# Nanobody edits against a PepSY domain-containing protein

The target was a PepSY domain-containing protein from Bacillales.

Target sequence: MYDNYYNNQTPLYRQRLTMQQAQEIALQRVPGQVLHVDMDMEHGVLVYEFFILTNQNRIYEVEINAKTGKILKVEEEDLD

Starting nanobody, numbered sequentially along the chain: AVQLQASGGGFVQPGGSLRLSCAASGFILDILAMGWFRQAPGKEREFVSAINLYNGSTYYADSVKGRFTISRDNSKNTVYLQMNSLRAEDTATYYCAAADTVLFGEEDIDYWGQGTQVTVSS

All structures and binding outcomes here were computed, and none was measured.

## L103G, F104L and D108E

The first mutant combined L103G, F104L and D108E in the binder's CDR3 loop, and its predicted binding was weaker than that of the starting baseline. The edits removed one hydrophobic side chain, shrank another and lengthened an acidic one. Neither design could be placed reliably on the target, so contacts could not explain the result.

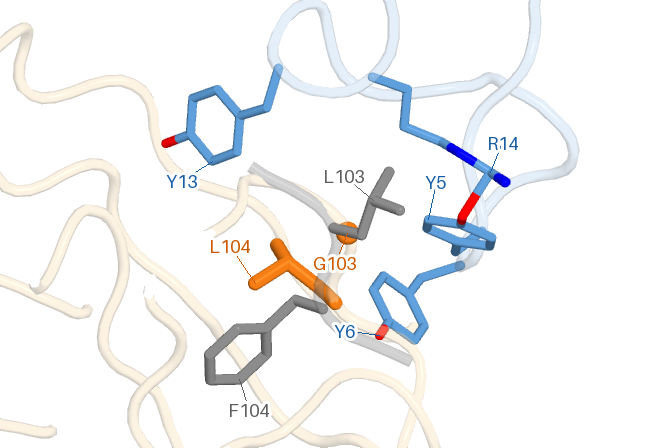
F104L and L103G near target Tyr5, Tyr6, Tyr13 and Arg14, with the old binder laid onto the new pose (old side chains gray, new ones orange, target residues blue). Here and below, any dashes link polar atoms that lie close in one sampled model; the description keeps to bonds found in a majority of the models.

## Y54F and L103F

Pairing Y54F in CDR2 with L103F in CDR3 was predicted to be harmful. One edit removed a hydroxyl group, and the other exchanged a branched side chain for an aromatic ring. The binding geometry remained uncertain, leaving the cause open.

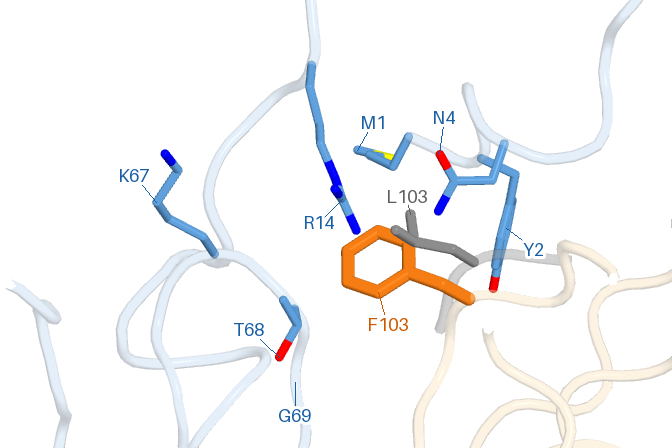
L103F beside target Tyr2, Arg14, Lys67 and Thr68.

## Y54N and F104K

With Y54N and F104K, predicted binding was weaker. Two binder rings gave way to a small amide and a flexible cation. This may have cost useful packing surface, but there was no dependable pose to confirm it.

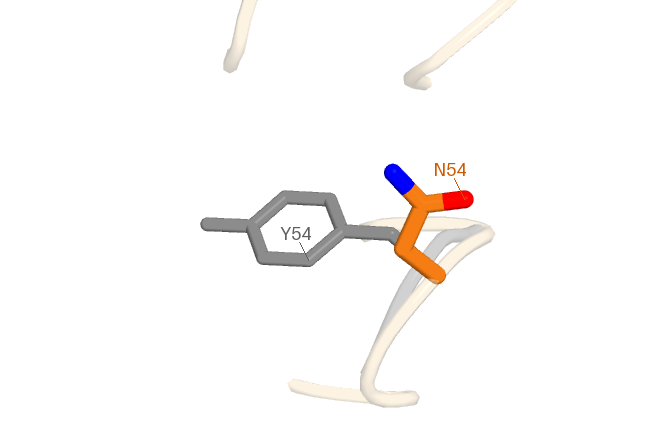
Y54N, with the old binder laid onto the new pose and no target residue close enough to draw.

## L53S, D100L and L103F

L53S in CDR2, together with D100L and L103F in CDR3, was predicted to be very helpful. The binder now took up a defined position, with Leu100 against target Lys70 and Phe103 against target Arg14 and Thr68. Binder Ser53 only grazed target Gln28.

Lysine and arginine carry their charges on long hydrocarbon stems, and threonine has a methyl group, so these polar residues plausibly offered a surface for hydrophobic partners. No edit could be credited alone, and all three were carried into the new baseline.

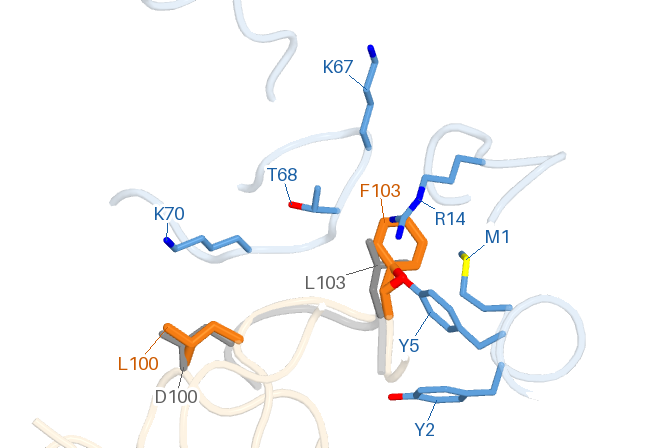
L103F and D100L with target Arg14, Lys67, Thr68 and Lys70.

## D30N, N52L and Y54F

Adding D30N in CDR1 and N52L and Y54F in CDR2 weakened predicted binding. Binder Asp30 had formed a salt bridge with target Arg29. The neutral Asn30 made a hydrogen bond instead and still lay against target Ile71. Binder position 52 had no lasting contact in either form.

The pose shifted, and binder Phe54 stayed on target Glu24 and Ile25 but exchanged packing on Gln28 for a hydrogen bond from its own backbone. Binder Ser53 also bonded to that glutamine. The lost charge pair may have outweighed these gains, although it was not tested separately.

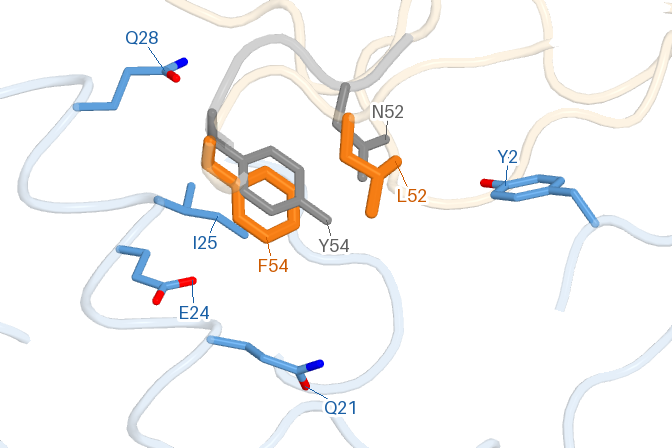
Y54F and N52L near target Glu24, Ile25 and Gln28.

## V102W and G105Y

The CDR3 edits V102W and G105Y were predicted to be very harmful. Binder Val102 had rested on target Leu17 and shared a backbone-to-backbone hydrogen bond with Thr68, while binder Gly105 had brushed target Tyr5. The mutant had no reliable pose. Backbone pairing requires a close approach, which the added bulk may have hindered.

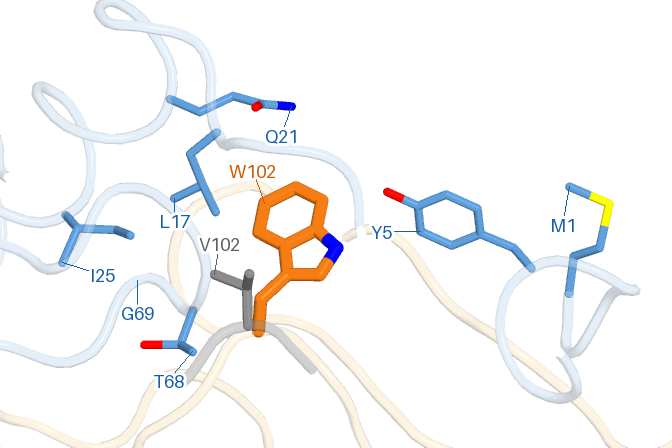
V102W among target Leu17, Gln21, Ile25 and Thr68.

## D30Y, L100I and V102Y

Predicted binding became much weaker with D30Y, L100I and V102Y, and the binder's placement became uncertain. The edits removed the charge facing target Arg29, moved the branch point of the side chain on target Lys70, and enlarged the residue at target Leu17. Any of these could have contributed.

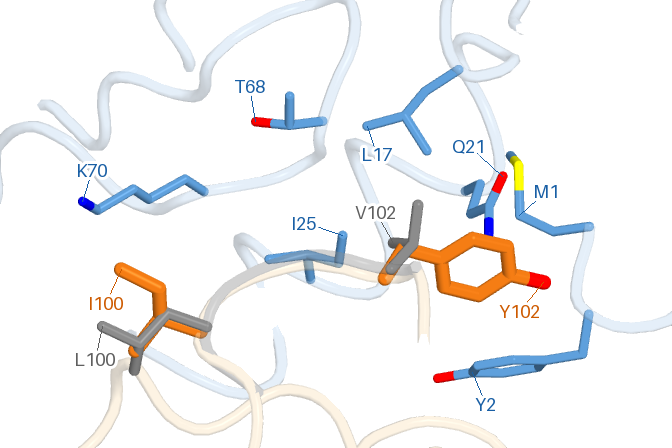
V102Y and L100I laid onto the earlier design's pose, near target Leu17, Thr68 and Lys70.

## L32H and F103S

The mutant carrying L32H in CDR1 and F103S in CDR3 was predicted to bind far more weakly. Binder Leu32 had fitted against target Ile25 and Gly69, and binder Phe103 against target Arg14 and Thr68. Both replacements were more polar and probably less suited to such packing, though no trustworthy pose remained to show it.

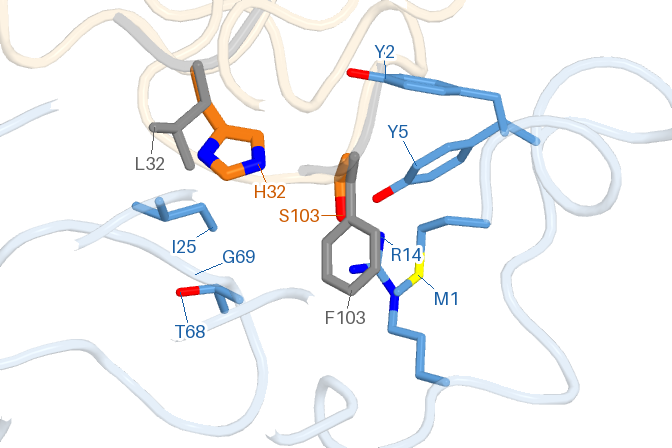
F103S and L32H laid onto the earlier design's pose, with target Arg14, Ile25, Thr68 and Gly69.

## S53V, V102Y and D108Q

Together, S53V, V102Y and D108Q were predicted to be very harmful, leaving no well-defined complex. Binder Ser53 and Asp108 had made only glancing contact with target Gln28 and Tyr5, respectively. The more closely engaged binder Val102 was therefore the likeliest site of damage, consistent with the earlier mutants that put a ring there.

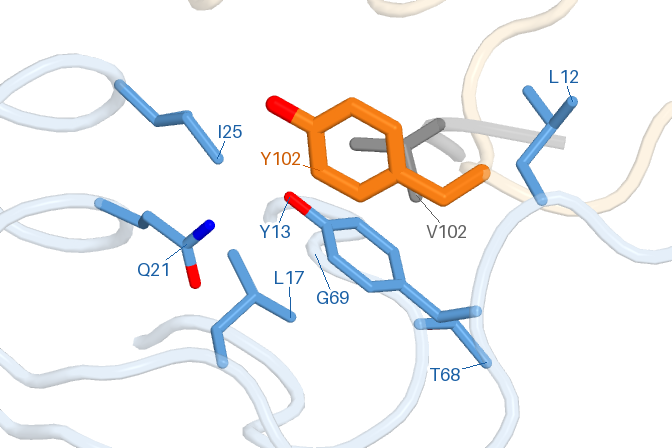
V102Y near target Leu17, Gln21, Ile25 and Thr68.

## F103T, F104R and G105K

Editing consecutive CDR3 residues with F103T, F104R and G105K greatly weakened predicted binding. Binder Phe104 and Gly105 had merely skimmed target Tyr5, whereas binder Phe103 had been packed into the interface. Losing that ring, or adding positive charges near target Arg14, might explain why the mutant lacked a clear pose.

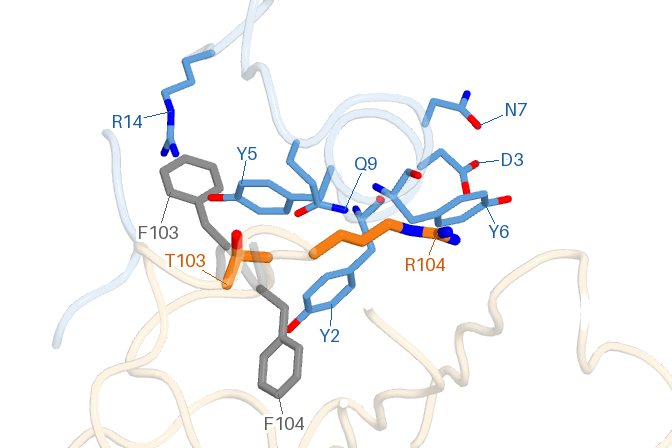
F103T and F104R laid onto the earlier design's pose, beside target Tyr5, Tyr6 and Arg14.

## L29D and F103G

For L29D in CDR1 combined with F103G, predicted binding was much weaker. Binder Leu29 had lain against target Arg29. Aspartate could in principle pair with that arginine, but no dependable arrangement emerged. Both edits removed hydrophobic surface, and glycine may also have loosened CDR3.

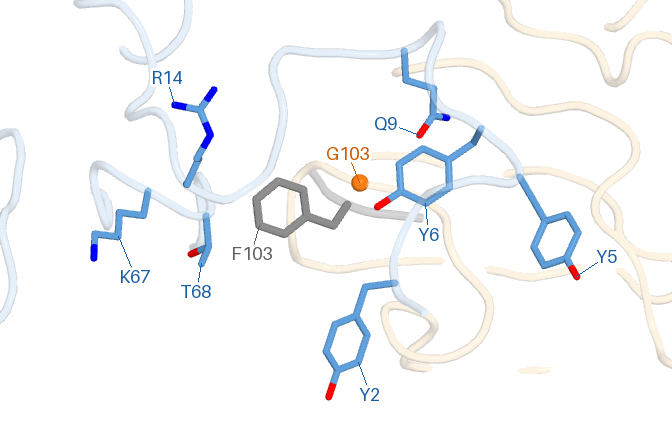
F103G with target Tyr5, Arg14, Lys67 and Thr68.

## T101Q and F103G

T101Q with F103G was predicted to do great harm. Binder Thr101 and Phe103 had both leaned on target Thr68, flanking the backbone bond made by binder Val102. Lengthening one side chain and deleting the other may have left that bond unsupported, but the mutant's geometry was too uncertain to tell.

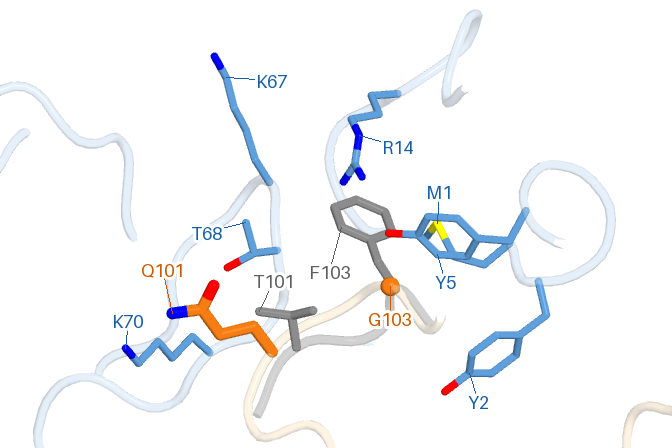
F103G and T101Q laid onto the earlier design's pose, near target Arg14, Thr68 and Lys70.

## N52Y and Y59Q

The CDR2 edits N52Y and Y59Q made predicted binding much stronger. Neither position had held a steady contact before. Now both met target Tyr6, and binder Tyr52 also formed a hydrogen bond to its backbone.

In the shifted pose, binder Tyr54 also packed against and hydrogen-bonded to target Tyr6, while binder Phe103 kept target Thr68 but left Arg14. Gathering side chains around the target's tyrosine probably supplied an additional anchor. The edits were not separated, and both entered the baseline.

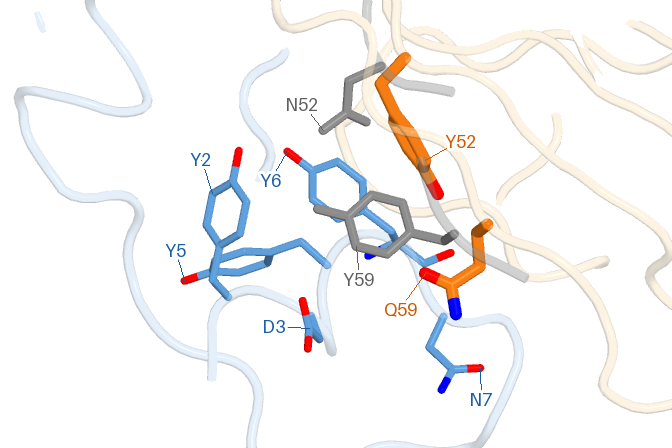
Y59Q and N52Y beside target Tyr5, Tyr6 and Asn7.

## V102W and D108R

On this baseline, V102W with D108R was predicted to be very harmful. Binder Trp102 retained valine's contacts, reached target Thr10, Gln15 and Gln21, and hydrogen-bonded to the backbone of target Lys67. Binder Arg108 grazed target Leu12, whereas aspartate had had no regular partner, and the backbone of binder Tyr54 gained a bond to target Gln28.

These added contacts did not explain the loss. The pose moved, so accommodating tryptophan may have compromised the overall fit, or the charge reversal may have been unfavorable.

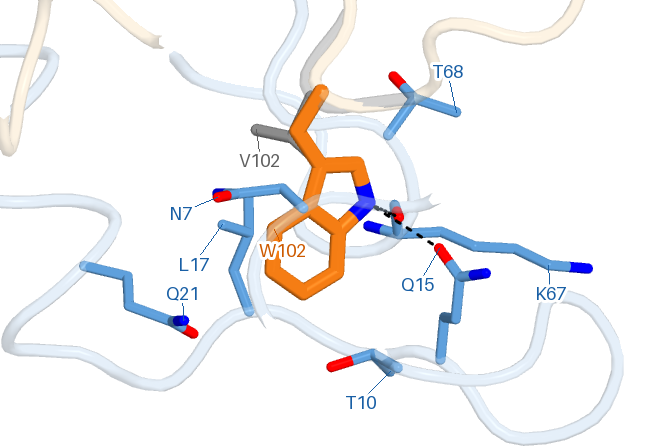
V102W among target Thr10, Gln15, Leu17, Gln21, Lys67 and Thr68.

## Y54D and S57T

Much weaker predicted binding followed Y54D and S57T in CDR2, and the pose was no longer reliable. Binder Tyr54 had bridged target Tyr6 and the helix bearing Glu24, Ile25 and Gln28, while binder Ser57 had no persistent contact. Y54D was the likelier cause, since it removed the bridging ring and put a negative charge near target Glu24.

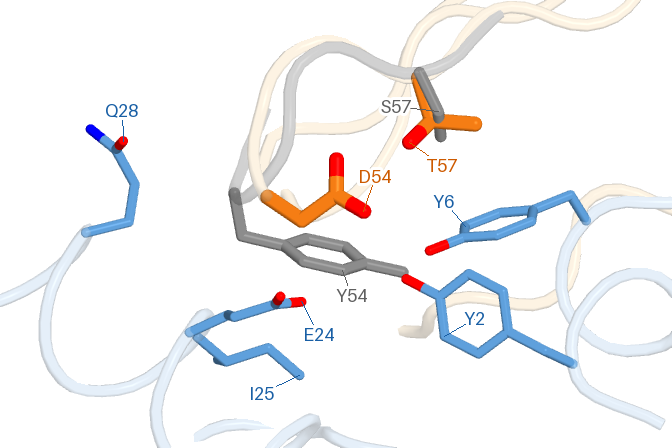
Y54D and S57T laid onto the earlier design's pose, with target Tyr6, Glu24, Ile25 and Gln28.

## Y52F and D108N

Y52F and D108N were predicted to be harmless, with binding about unchanged. Binder Phe52 lost the hydrogen bond to the backbone of target Tyr6 but still packed against that residue, suggesting that the ring mattered more than the hydroxyl. Binder position 108 had no stable contact either way. Neither edit was carried forward.

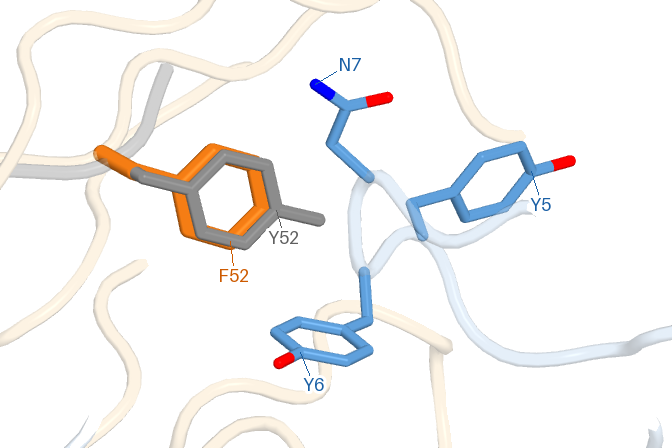
Y52F near target Tyr5, Tyr6 and Asn7.

## F103L and G105H

The combination of F103L and G105H was predicted to be harmful. Binder Leu103 settled on target Tyr6, giving up phenylalanine's contact with Thr68. Binder His105 reached target Asp3 and Tyr5, which glycine had not engaged, and the backbone of binder Tyr54 bonded to target Gln28. These additions may not have repaid the lost packing on the target's loop.

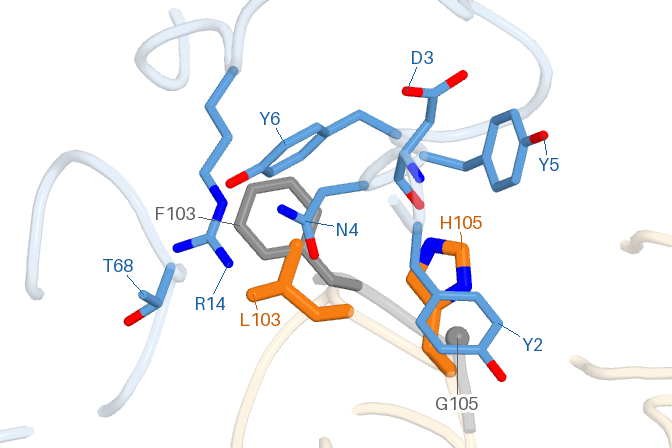
F103L and G105H with target Asp3, Tyr5, Tyr6 and Thr68.

## The design carrying N52Y, L53S, Y59Q, D100L and L103F

The best design overall combined L53S, D100L and L103F with N52Y and Y59Q. Its predicted binding was far stronger than that of the start, and its interface was modelled with moderate confidence.

Final sequence: AVQLQASGGGFVQPGGSLRLSCAASGFILDILAMGWFRQAPGKEREFVSAIYSYNGSTQYADSVKGRFTISRDNSKNTVYLQMNSLRAEDTATYYCAAALTVFFGEEDIDYWGQGTQVTVSS

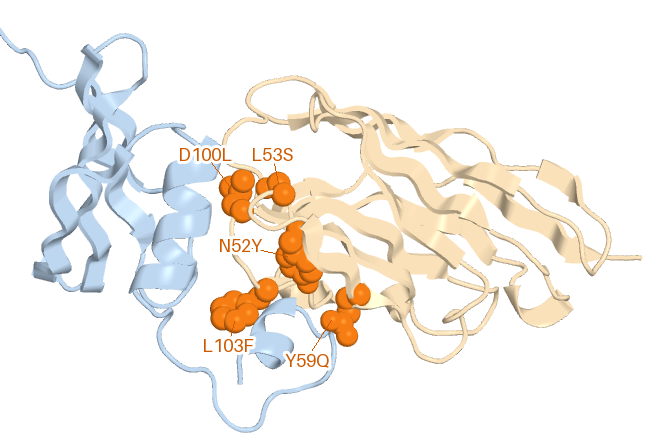
The whole final complex, with the target pale blue, the binder pale orange and the side chains that differ from the start as orange spheres.

## What the target wanted from a binder

The predictions favored a CDR3 fitted closely to the target's loop, with binder Leu100 on target Lys70 and binder Thr101, Val102 and Phe103 around target Thr68. Binder position 102 appeared to need a compact hydrophobic residue that met target Leu17 and allowed backbone pairing, and position 103 an aromatic ring.

In CDR2, they favored rings at positions 52 and 54, accompanied by Gln59, around target Tyr6. Either tyrosine or phenylalanine served at 52, while Tyr54 also reached the target's helix. In CDR1, the preferred pattern was an acidic Asp30 opposite target Arg29, between hydrophobic Leu29 and Leu32. Framework Lys76 hydrogen-bonded to target Gln28 but was never varied.

The predictions argued against large rings at binder position 102, smaller residues at 103, and loss of the charge at 30 or the ring at 54. Because every mutant combined edits, these preferences remained inferences. Extra contacts alone did not ensure stronger predicted binding, particularly when they came with changes to the residues already gripping target Thr68.